User: The target is the osmotically inducible protein OsmC from Gammaproteobacteria: MANKEFNLKLNASYKDDKNTIDALSILVKTDNGWEDLNLDIRSPGFLLFINGLFSCQHLYMRINSAECGVILESSEGELNITTNDNWEIQSAKINFTAKIKSGTLSESNLTYIIERMKHCPVSSNLPKHINLQNRVSFI

The starting binder is a nanobody: EVQLVESGGGLVQAGGSLRLFCAASGFTSDDYLYAWLRQAPGKRREWVALIRDDGKTYYADSVKDRFTISRDNAKNTVSLQMNSLKPEDTAIYFCARDEGDPNRLWGQGTQVTVSS

The predicted pose of the binder on its target:
């Protein structure tokens, strides 16, 4: 079966000890390369859905980092989803690389952040056969 | 309306044990993730223990092997067994539950004081 591919890219900067977003850019991969993601009710529903998943994961990554005292300068994110011809998700991967401004990351804090991300509302409501692979690297 | 109510706090000597309880009133389900957090005077609130909807547990380094989180879905309760207590465990302990929005449902907290 032919696979359909969906790719989003995120860049964010943060401005306080709660990791509040200061600047944000989200791009979508098209035939013309990476273009600004502009969504409204006219947008394809699947694109709205996968952006909702990406947004929820980013929210949980940044707020739970702050809860552990890990204050971020910036982050980069990638969402990579493939489907078959029937729009059934075959692979779902979200990766963040977060640049620490201050604070110390421990192994237990990293585990806490990841587990909280798995319980974000959007990912928690995915069909159980979909295995979202999420990863956060702190630099 | 759903509320979380913590209980079981008190004064205990170092080396002793306490068991905290968190009761959820109102509608609830097995799908919630629960956590215990604590806040000592002048310090940030810190996570202590986490229990997933599938029962898997995680602990902060400072309490690993001394504290045990558990849940009883039939009674809508979560508990924290605290053994080998140390003076640095003195804090207000909070139960928290994820509600499907970025704000968690919090209890009002229960004081634990460990005397040397």
């Amino acid at each position: 079966m032919a696979n359909k591919e969906f790719n989003l890219k995120l860049n964010a900067s943060y401005k306080d000890d709660k990791n509040t977003i200061d600047a944000l850019s989200i791009l979508v991969k098209t035939d013309n390369g990476w273009e600004d993601l502009n969504l409204d009710i006219r947008s394809p529903g699947f694109l709205l859905f996968i952006n909702g998943l990406f947004s929820c994961q980013h929210l949980y990554m940044r707020i739970n980092s702050a809860e552990c005292g890990v204050i971020l300068e910036s982050s980069e994110g990638e969402l990579n989803i493939t489907t078959n011809d029937n729009w059934e998700i075959q692979s779902a991967k979200i990766n963040f690389t977060a640049k620490i401004k201050s604070g110390t990351l421990s192994e237990s804090n990293l585990t806490y952040i990841i587990e909280r991300m798995k319980h974000c509302p959007v990912s928690s409501n995915l069909p159980k056969h979909i295995n979202l692979q999420n990863r956060v690297s702190f630099i | 309306e759903v509320q979380l109510v913590e209980s079981g706090g008190g004064l205990v000597q170092a080396g002793g044990s306490l068991r905290l309880f968190c009761a959820a009133s109102g509608f609830t389900s097995d799908d919630y993730l629960y956590a215990w957090l604590r806040q000592a005077p002048g310090k940030r609130r810190e996570w202590v223990a986490l229990i997933r909807d599938d029962g898997k547990t995680y602990y902060a380094d400072s309490v690993k092997d001394r504290f045990t989180i558990s849940r009883d879905n039939a009674k809508n309760t979560v508990s924290l067994q605290m053994n080998s207590l140390k003076p640095e465990d003195t804090a207000i302990y909070f139960c928290a539950r994820d509600e499907g929005d970025p704000n968690r449902l919090w209890g009002q907290g229960t004081q634990v004081t460990v005397s040397s």

Where do they meet?

Reply: On a mostly helical face of the target, with nonpolar L59 and I63, aromatic Y60, Y112 and H119, and charged E67, E115 and R116. The nanobody uses its three CDR loops and part of its framework. Numbering is sequential along each chain, not by an antibody scheme. Every structure and outcome here is computed, not measured.

User: After L33V, G100D and P102Y together, is the binder predicted to attach better?

Reply: Binder L33 in CDR1 rests on target H119; in CDR3, G100 grazes target P121 and P102 lies against target L59. This mutant is predicted to attach far less well. It has no reliable pose, and no single change can be blamed.

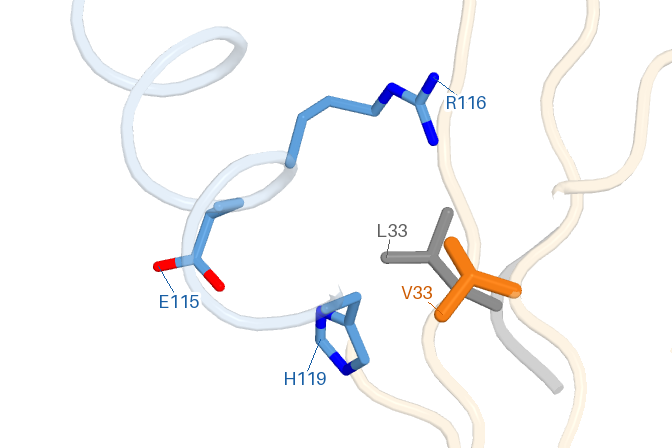
L33V near target E115, R116 and H119, with the old side chain gray, the new one orange and target residues blue. Each close-up shows one of several predicted models, with close polar atoms joined by dashes; a bond that most other predictions lack is treated as absent in the text.

User: With Y58N, G100W and R104L, is it predicted to bind more or less avidly?

Reply: Binder Y58 in CDR2 contacts target T111 and hydrogen-bonds to E115. G100 skims target P121, while R104 in CDR3 forms a salt bridge with target E67, hydrogen-bonds to Y112 and lies against R116. Far less avidly, by prediction, with no dependable pose. Lost polar contacts or tryptophan's bulk could each contribute.

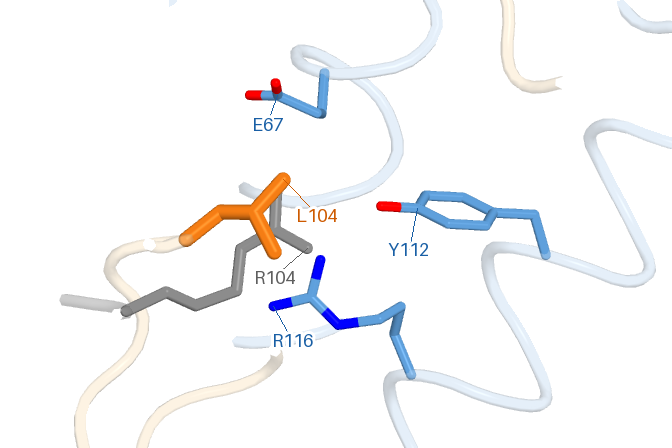
R104L with target E67, Y112 and R116.

User: Could R52K give a tighter predicted hold?

Reply: Binder R52 in CDR2 pairs with target E115 but sits near the positive K118. Yes, the predicted hold is tighter. Lysine keeps the salt bridge and packs against E115, and binder D98 gains a hydrogen bond to target Y60. The shorter side chain may ease repulsion from K118. This becomes the best design so far.

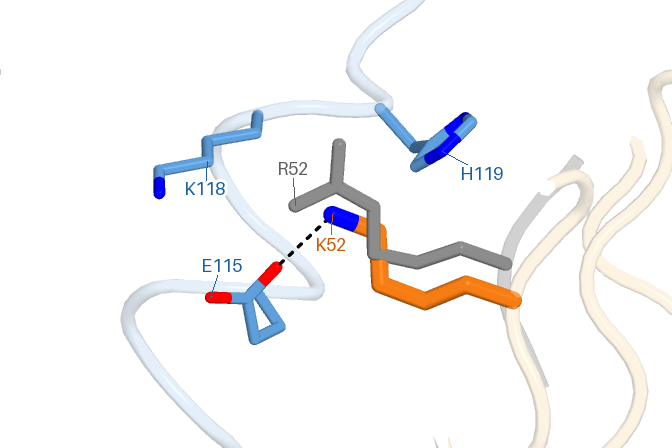
R52K with target E115, K118 and H119.

User: Is adding N103I expected to make the binder less sticky?

Reply: Binder N103 in CDR3 has no lasting target contact. Yes, it is modelled as less sticky. Isoleucine finds no partner either, and contacts shift elsewhere, with binder D98 losing its bond to target Y60. The loop may be settling differently.

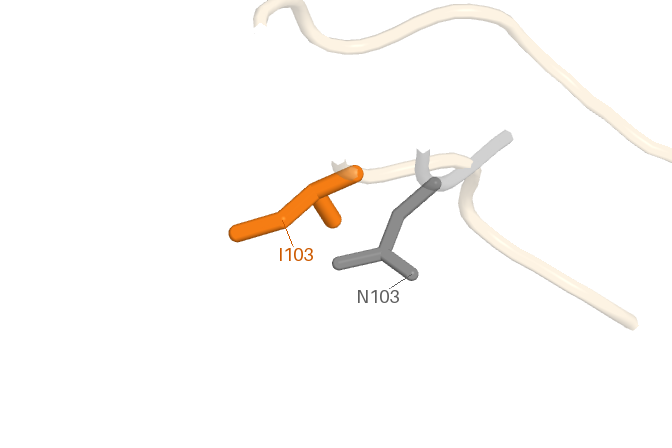
N103I, with no target residue close enough to draw.

User: Does L33T improve modelled attachment over the best design so far?

Reply: Binder L33 leans on target H119. No, predicted attachment is far weaker, and no convincing pose emerges. Threonine is shorter and more polar, so it probably cannot cover the histidine ring as leucine does.

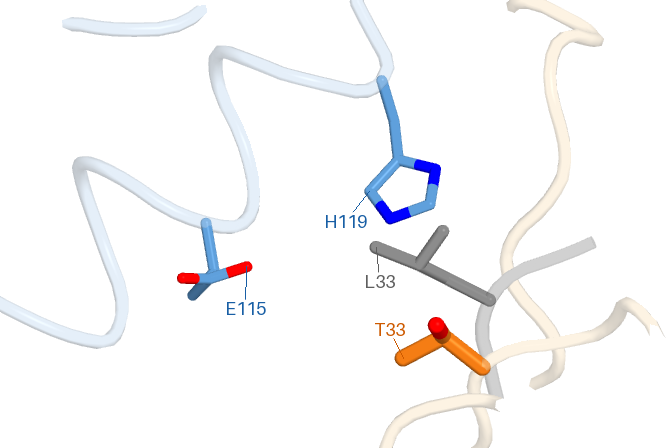
L33T with target E115 and H119.

User: And with L33F, K52R and D98T together, is computed binding more or less avid?

Reply: Binder L33 touches target H119, K52 pairs with target E115, and D98 in CDR3 bonds to target Y60 and R116. Much less avid, the prediction suggests, without a reliable pose. Restoring arginine undoes a gain, but the three effects cannot be separated.

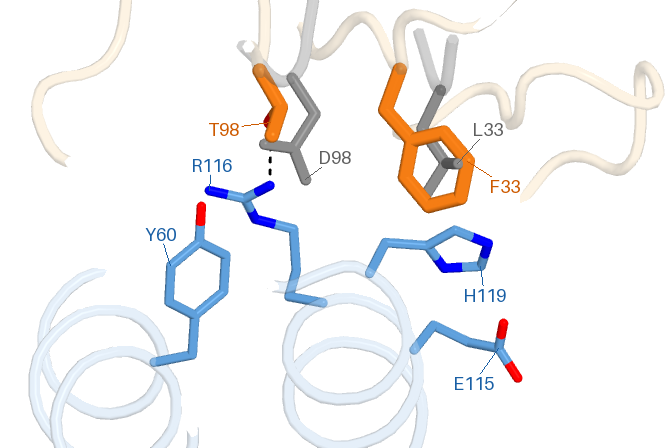
D98T and L33F with target Y60, E115, R116 and H119.

User: Could K52S tighten the predicted hold?

Reply: Binder K52 packs against target E115 and forms a salt bridge with it. No, the computed hold stays similar. Serine only brushes target E115 and H119, while binder L50 picks up packing on E115. The salt bridge thus seems dispensable, and the earlier gain may have come from removing arginine. K52 stays.

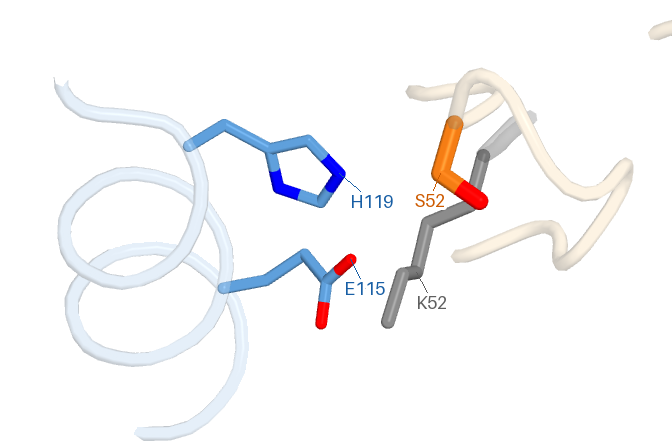
K52S with target E115 and H119.

User: With D98P, is the binder expected to become less sticky?

Reply: Binder D98 hydrogen-bonds to target Y60 and forms a salt bridge with R116. No, it is predicted to become stickier. Proline gives up both but nestles against target H119 and P121. Binder P102 now reaches target I63, and framework W47 makes a backbone hydrogen bond with target E67, though binder R104 loses contacts. Ring packing and a stiffer loop plausibly outweigh the losses. The best design so far now carries R52K and D98P.

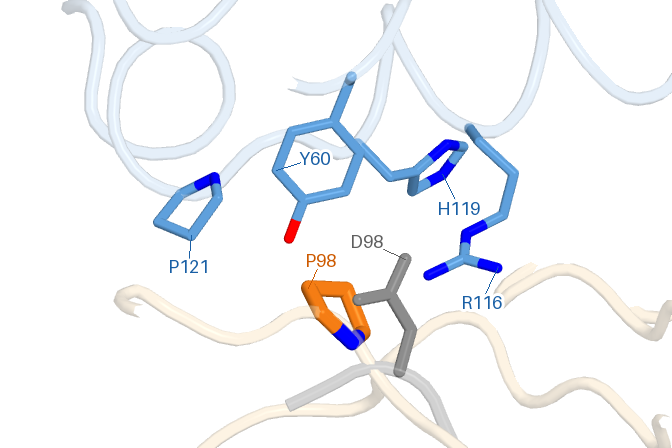
D98P with target Y60, R116, H119 and P121.

User: Is it predicted to attach better after K52R, P98D and P102F?

Reply: Binder K52 pairs with target E115, P98 touches target H119 and P121, and P102 touches target L59 and I63. No, modelled attachment is far poorer, with no trustworthy pose. Both gains are reversed here, so phenylalanine's share is uncertain.

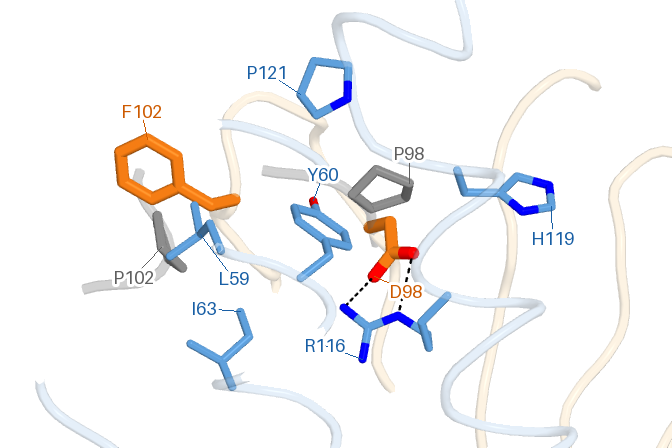
P102F and P98D with target L59, Y60, I63, R116, H119 and P121.

User: Does L33G make modelled binding more or less avid?

Reply: Binder L33 now lies against both target R116 and H119. Far less avid, by prediction. Glycine makes no stable contact, and binder L50 loses target Y112, although binder P98 gains a backbone hydrogen bond to target R116. As with threonine, leucine's nonpolar reach is probably what is missed.

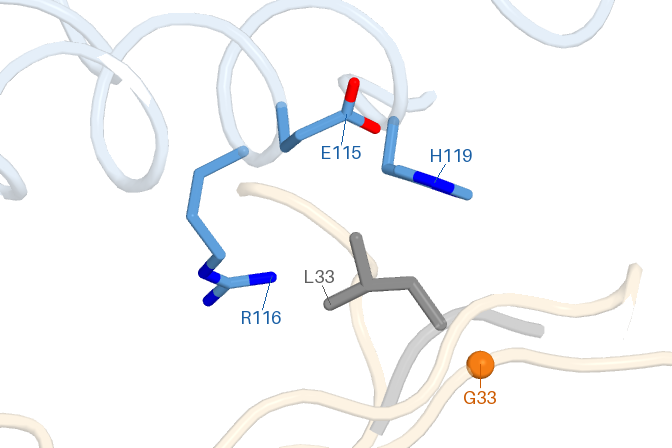
L33G with target E115, R116 and H119.

User: Could N103I tighten the computed hold now that P98 is present?

Reply: Binder N103 still has no regular partner on the target. No, the expected hold is far looser. Isoleucine makes no steady contact, binder P98 loses target H119, and binder P102 loses target L59 and I63. A new salt bridge from binder R45 to target E67 apparently cannot make up for the displaced loop.

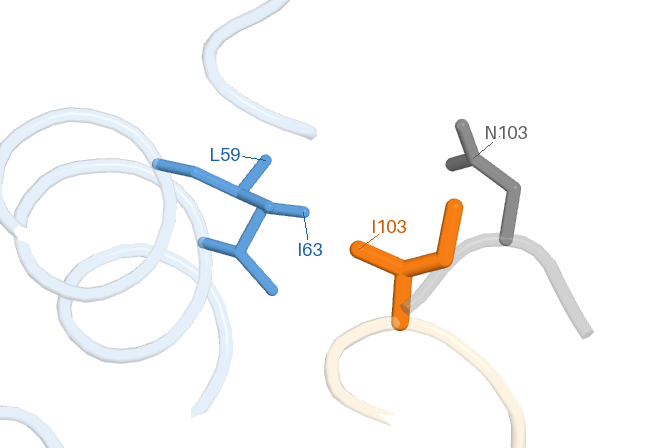
N103I with target L59 and I63, the old binder laid onto the new pose.

User: Is the P102I mutant modelled as less sticky?

Reply: Binder P102 sits on target L59 and I63. Yes, it is predicted to be far less sticky, and no firm pose is found. Isoleucine should suit that greasy patch, so proline's backbone shape may be what counts.

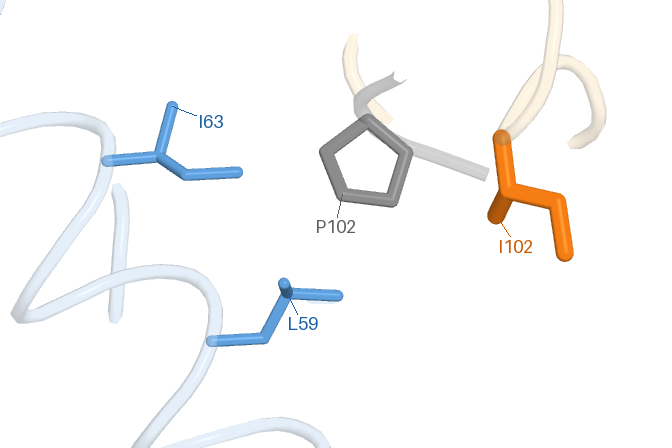
P102I with target L59 and I63, the mutant laid onto the earlier design's pose.

User: With P102Y on its own, is the binder expected to attach better?

Reply: The change replaces the same proline against target L59 and I63. No, computed attachment is far worse, with no credible pose. Tyrosine may be too bulky, and it also removes proline's restraint on the loop.

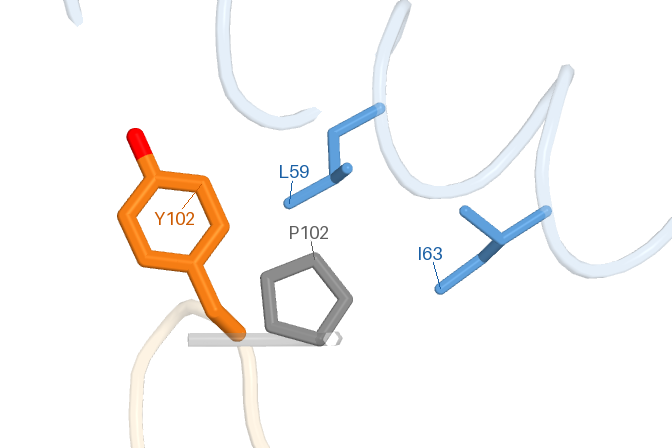
P102Y with target L59 and I63.

User: And with P102A, is predicted binding more or less avid?

Reply: Again the proline touching target L59 and I63 is replaced. Much less avid, in the prediction. Alanine keeps L59 but loses I63. Small, branched and aromatic replacements all fall short, suggesting that this loop depends on proline's ring.

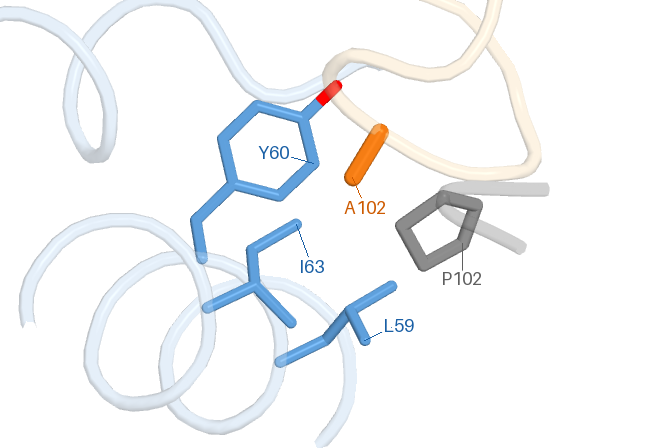
P102A with target L59, Y60 and I63.

User: Could P98M give a tighter computed hold?

Reply: Binder P98 fits against target H119 and P121. No, the modelled hold is far looser, with no settled pose. Methionine is nonpolar too, but long and flexible, so compactness and rigidity likely matter here.

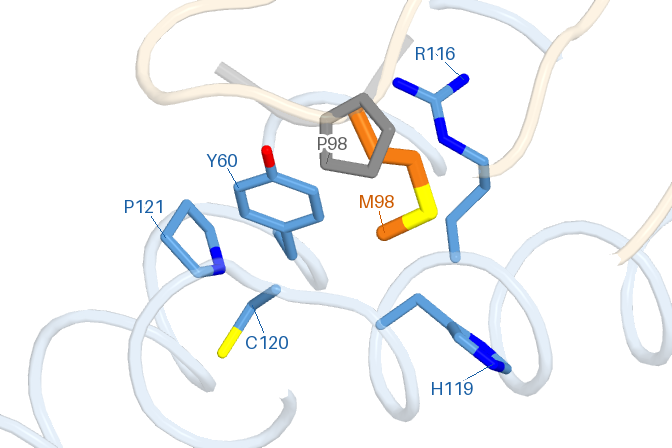
P98M with target Y60, R116, H119, C120 and P121.

User: With E99A, N103I and R104H, is the binder expected to become less sticky?

Reply: All three lie in CDR3. The backbone of binder E99 hydrogen-bonds to target Y60, while N103 and, by now, R104 lack steady contacts. No, it is predicted to become stickier. A99 keeps the backbone bond. I103 packs against target L59, Y60 and I63, its backbone bonding to Y60 and R116. H104 rests on target E67 and hydrogen-bonds to E67 and R116.

The loop seems to rearrange, with I103 taking over the patch that P102 leaves. Since N103I alone lowers predicted binding, it probably needs one or both companions, but none can be credited individually. All three join the best design so far.

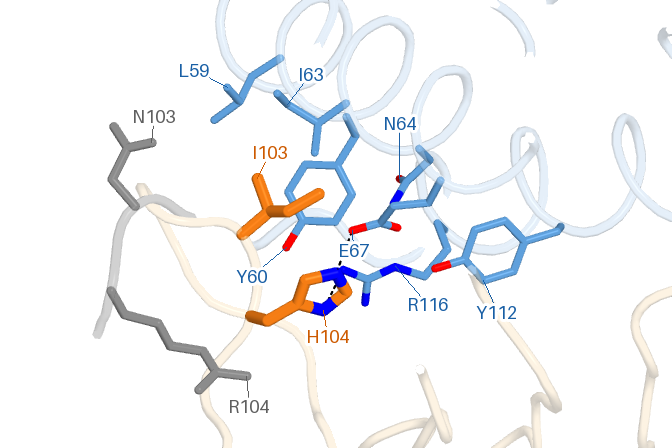
N103I and R104H with target L59, Y60, I63, N64, E67, Y112 and R116, the old binder laid onto the new pose.

User: After H104Y, is modelled attachment better?

Reply: Binder H104 links target E67 and R116 through hydrogen bonds. No, it is predicted to attach far less well. Tyrosine keeps those bonds and adds others to target N64 and Y112, but binder I103 loses its backbone bond to target R116, and binder L50 loses target E115. The larger ring may push its neighbours out of place, despite its own extra contacts.

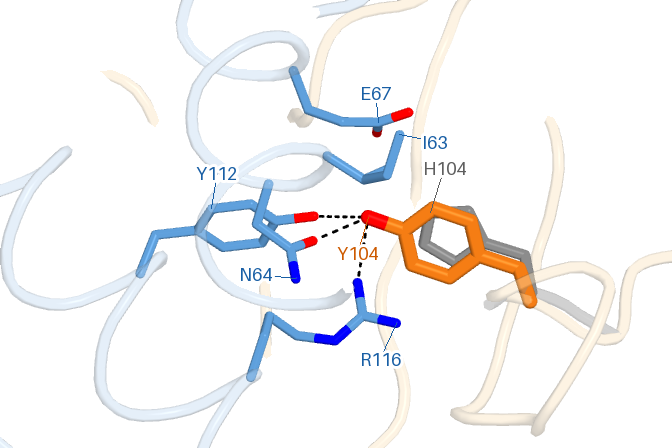
H104Y with target I63, N64, E67, Y112 and R116.

User: Which design is best overall?

Reply: The one carrying R52K, D98P, E99A, N103I and R104H. Its predicted binding is far better than the start's, and its interface is modelled with confidence: EVQLVESGGGLVQAGGSLRLFCAASGFTSDDYLYAWLRQAPGKRREWVALIKDDGKTYYADSVKDRFTISRDNAKNTVSLQMNSLKPEDTAIYFCARPAGDPIHLWGQGTQVTVSS

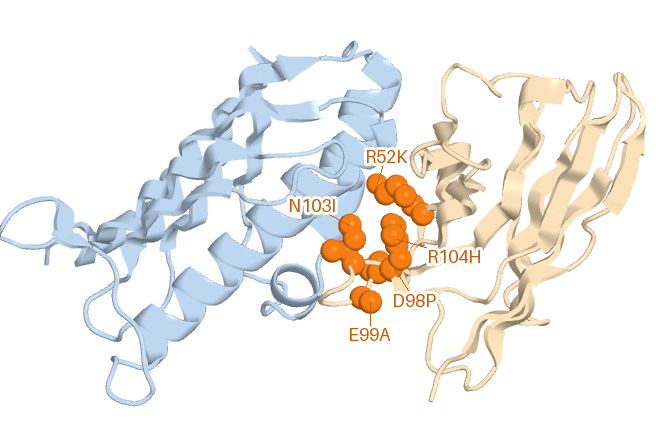
The final complex, with the target pale blue, the binder pale orange and side chains that differ from the start as orange spheres.

User: So what does this target want from a binder?

Reply: The predictions favor nonpolar packing from a well-shaped CDR3. That means a compact proline at binder 98 against target H119, and isoleucine at 103 on target L59, Y60 and I63, provided it comes with A99 and H104. Histidine at 104 links target E67 and R116. Leucine at binder 33 covers target R116 and H119, and lysine or serine suits binder 52, beside target E115, better than arginine.

Binder W47 and L50 pack around target Y112, binder Y58 meets target T111, and binder R45 pairs with target E67, though none is tested alone.

The predictions disfavor shrinking L33, methionine at 98, tyrosine at 104 and N103I by itself. They also favor keeping P102, although its replacements are tested only before the loop rearranges. Extra hydrogen bonds and salt bridges appear to matter less than preserving the fit of the whole loop.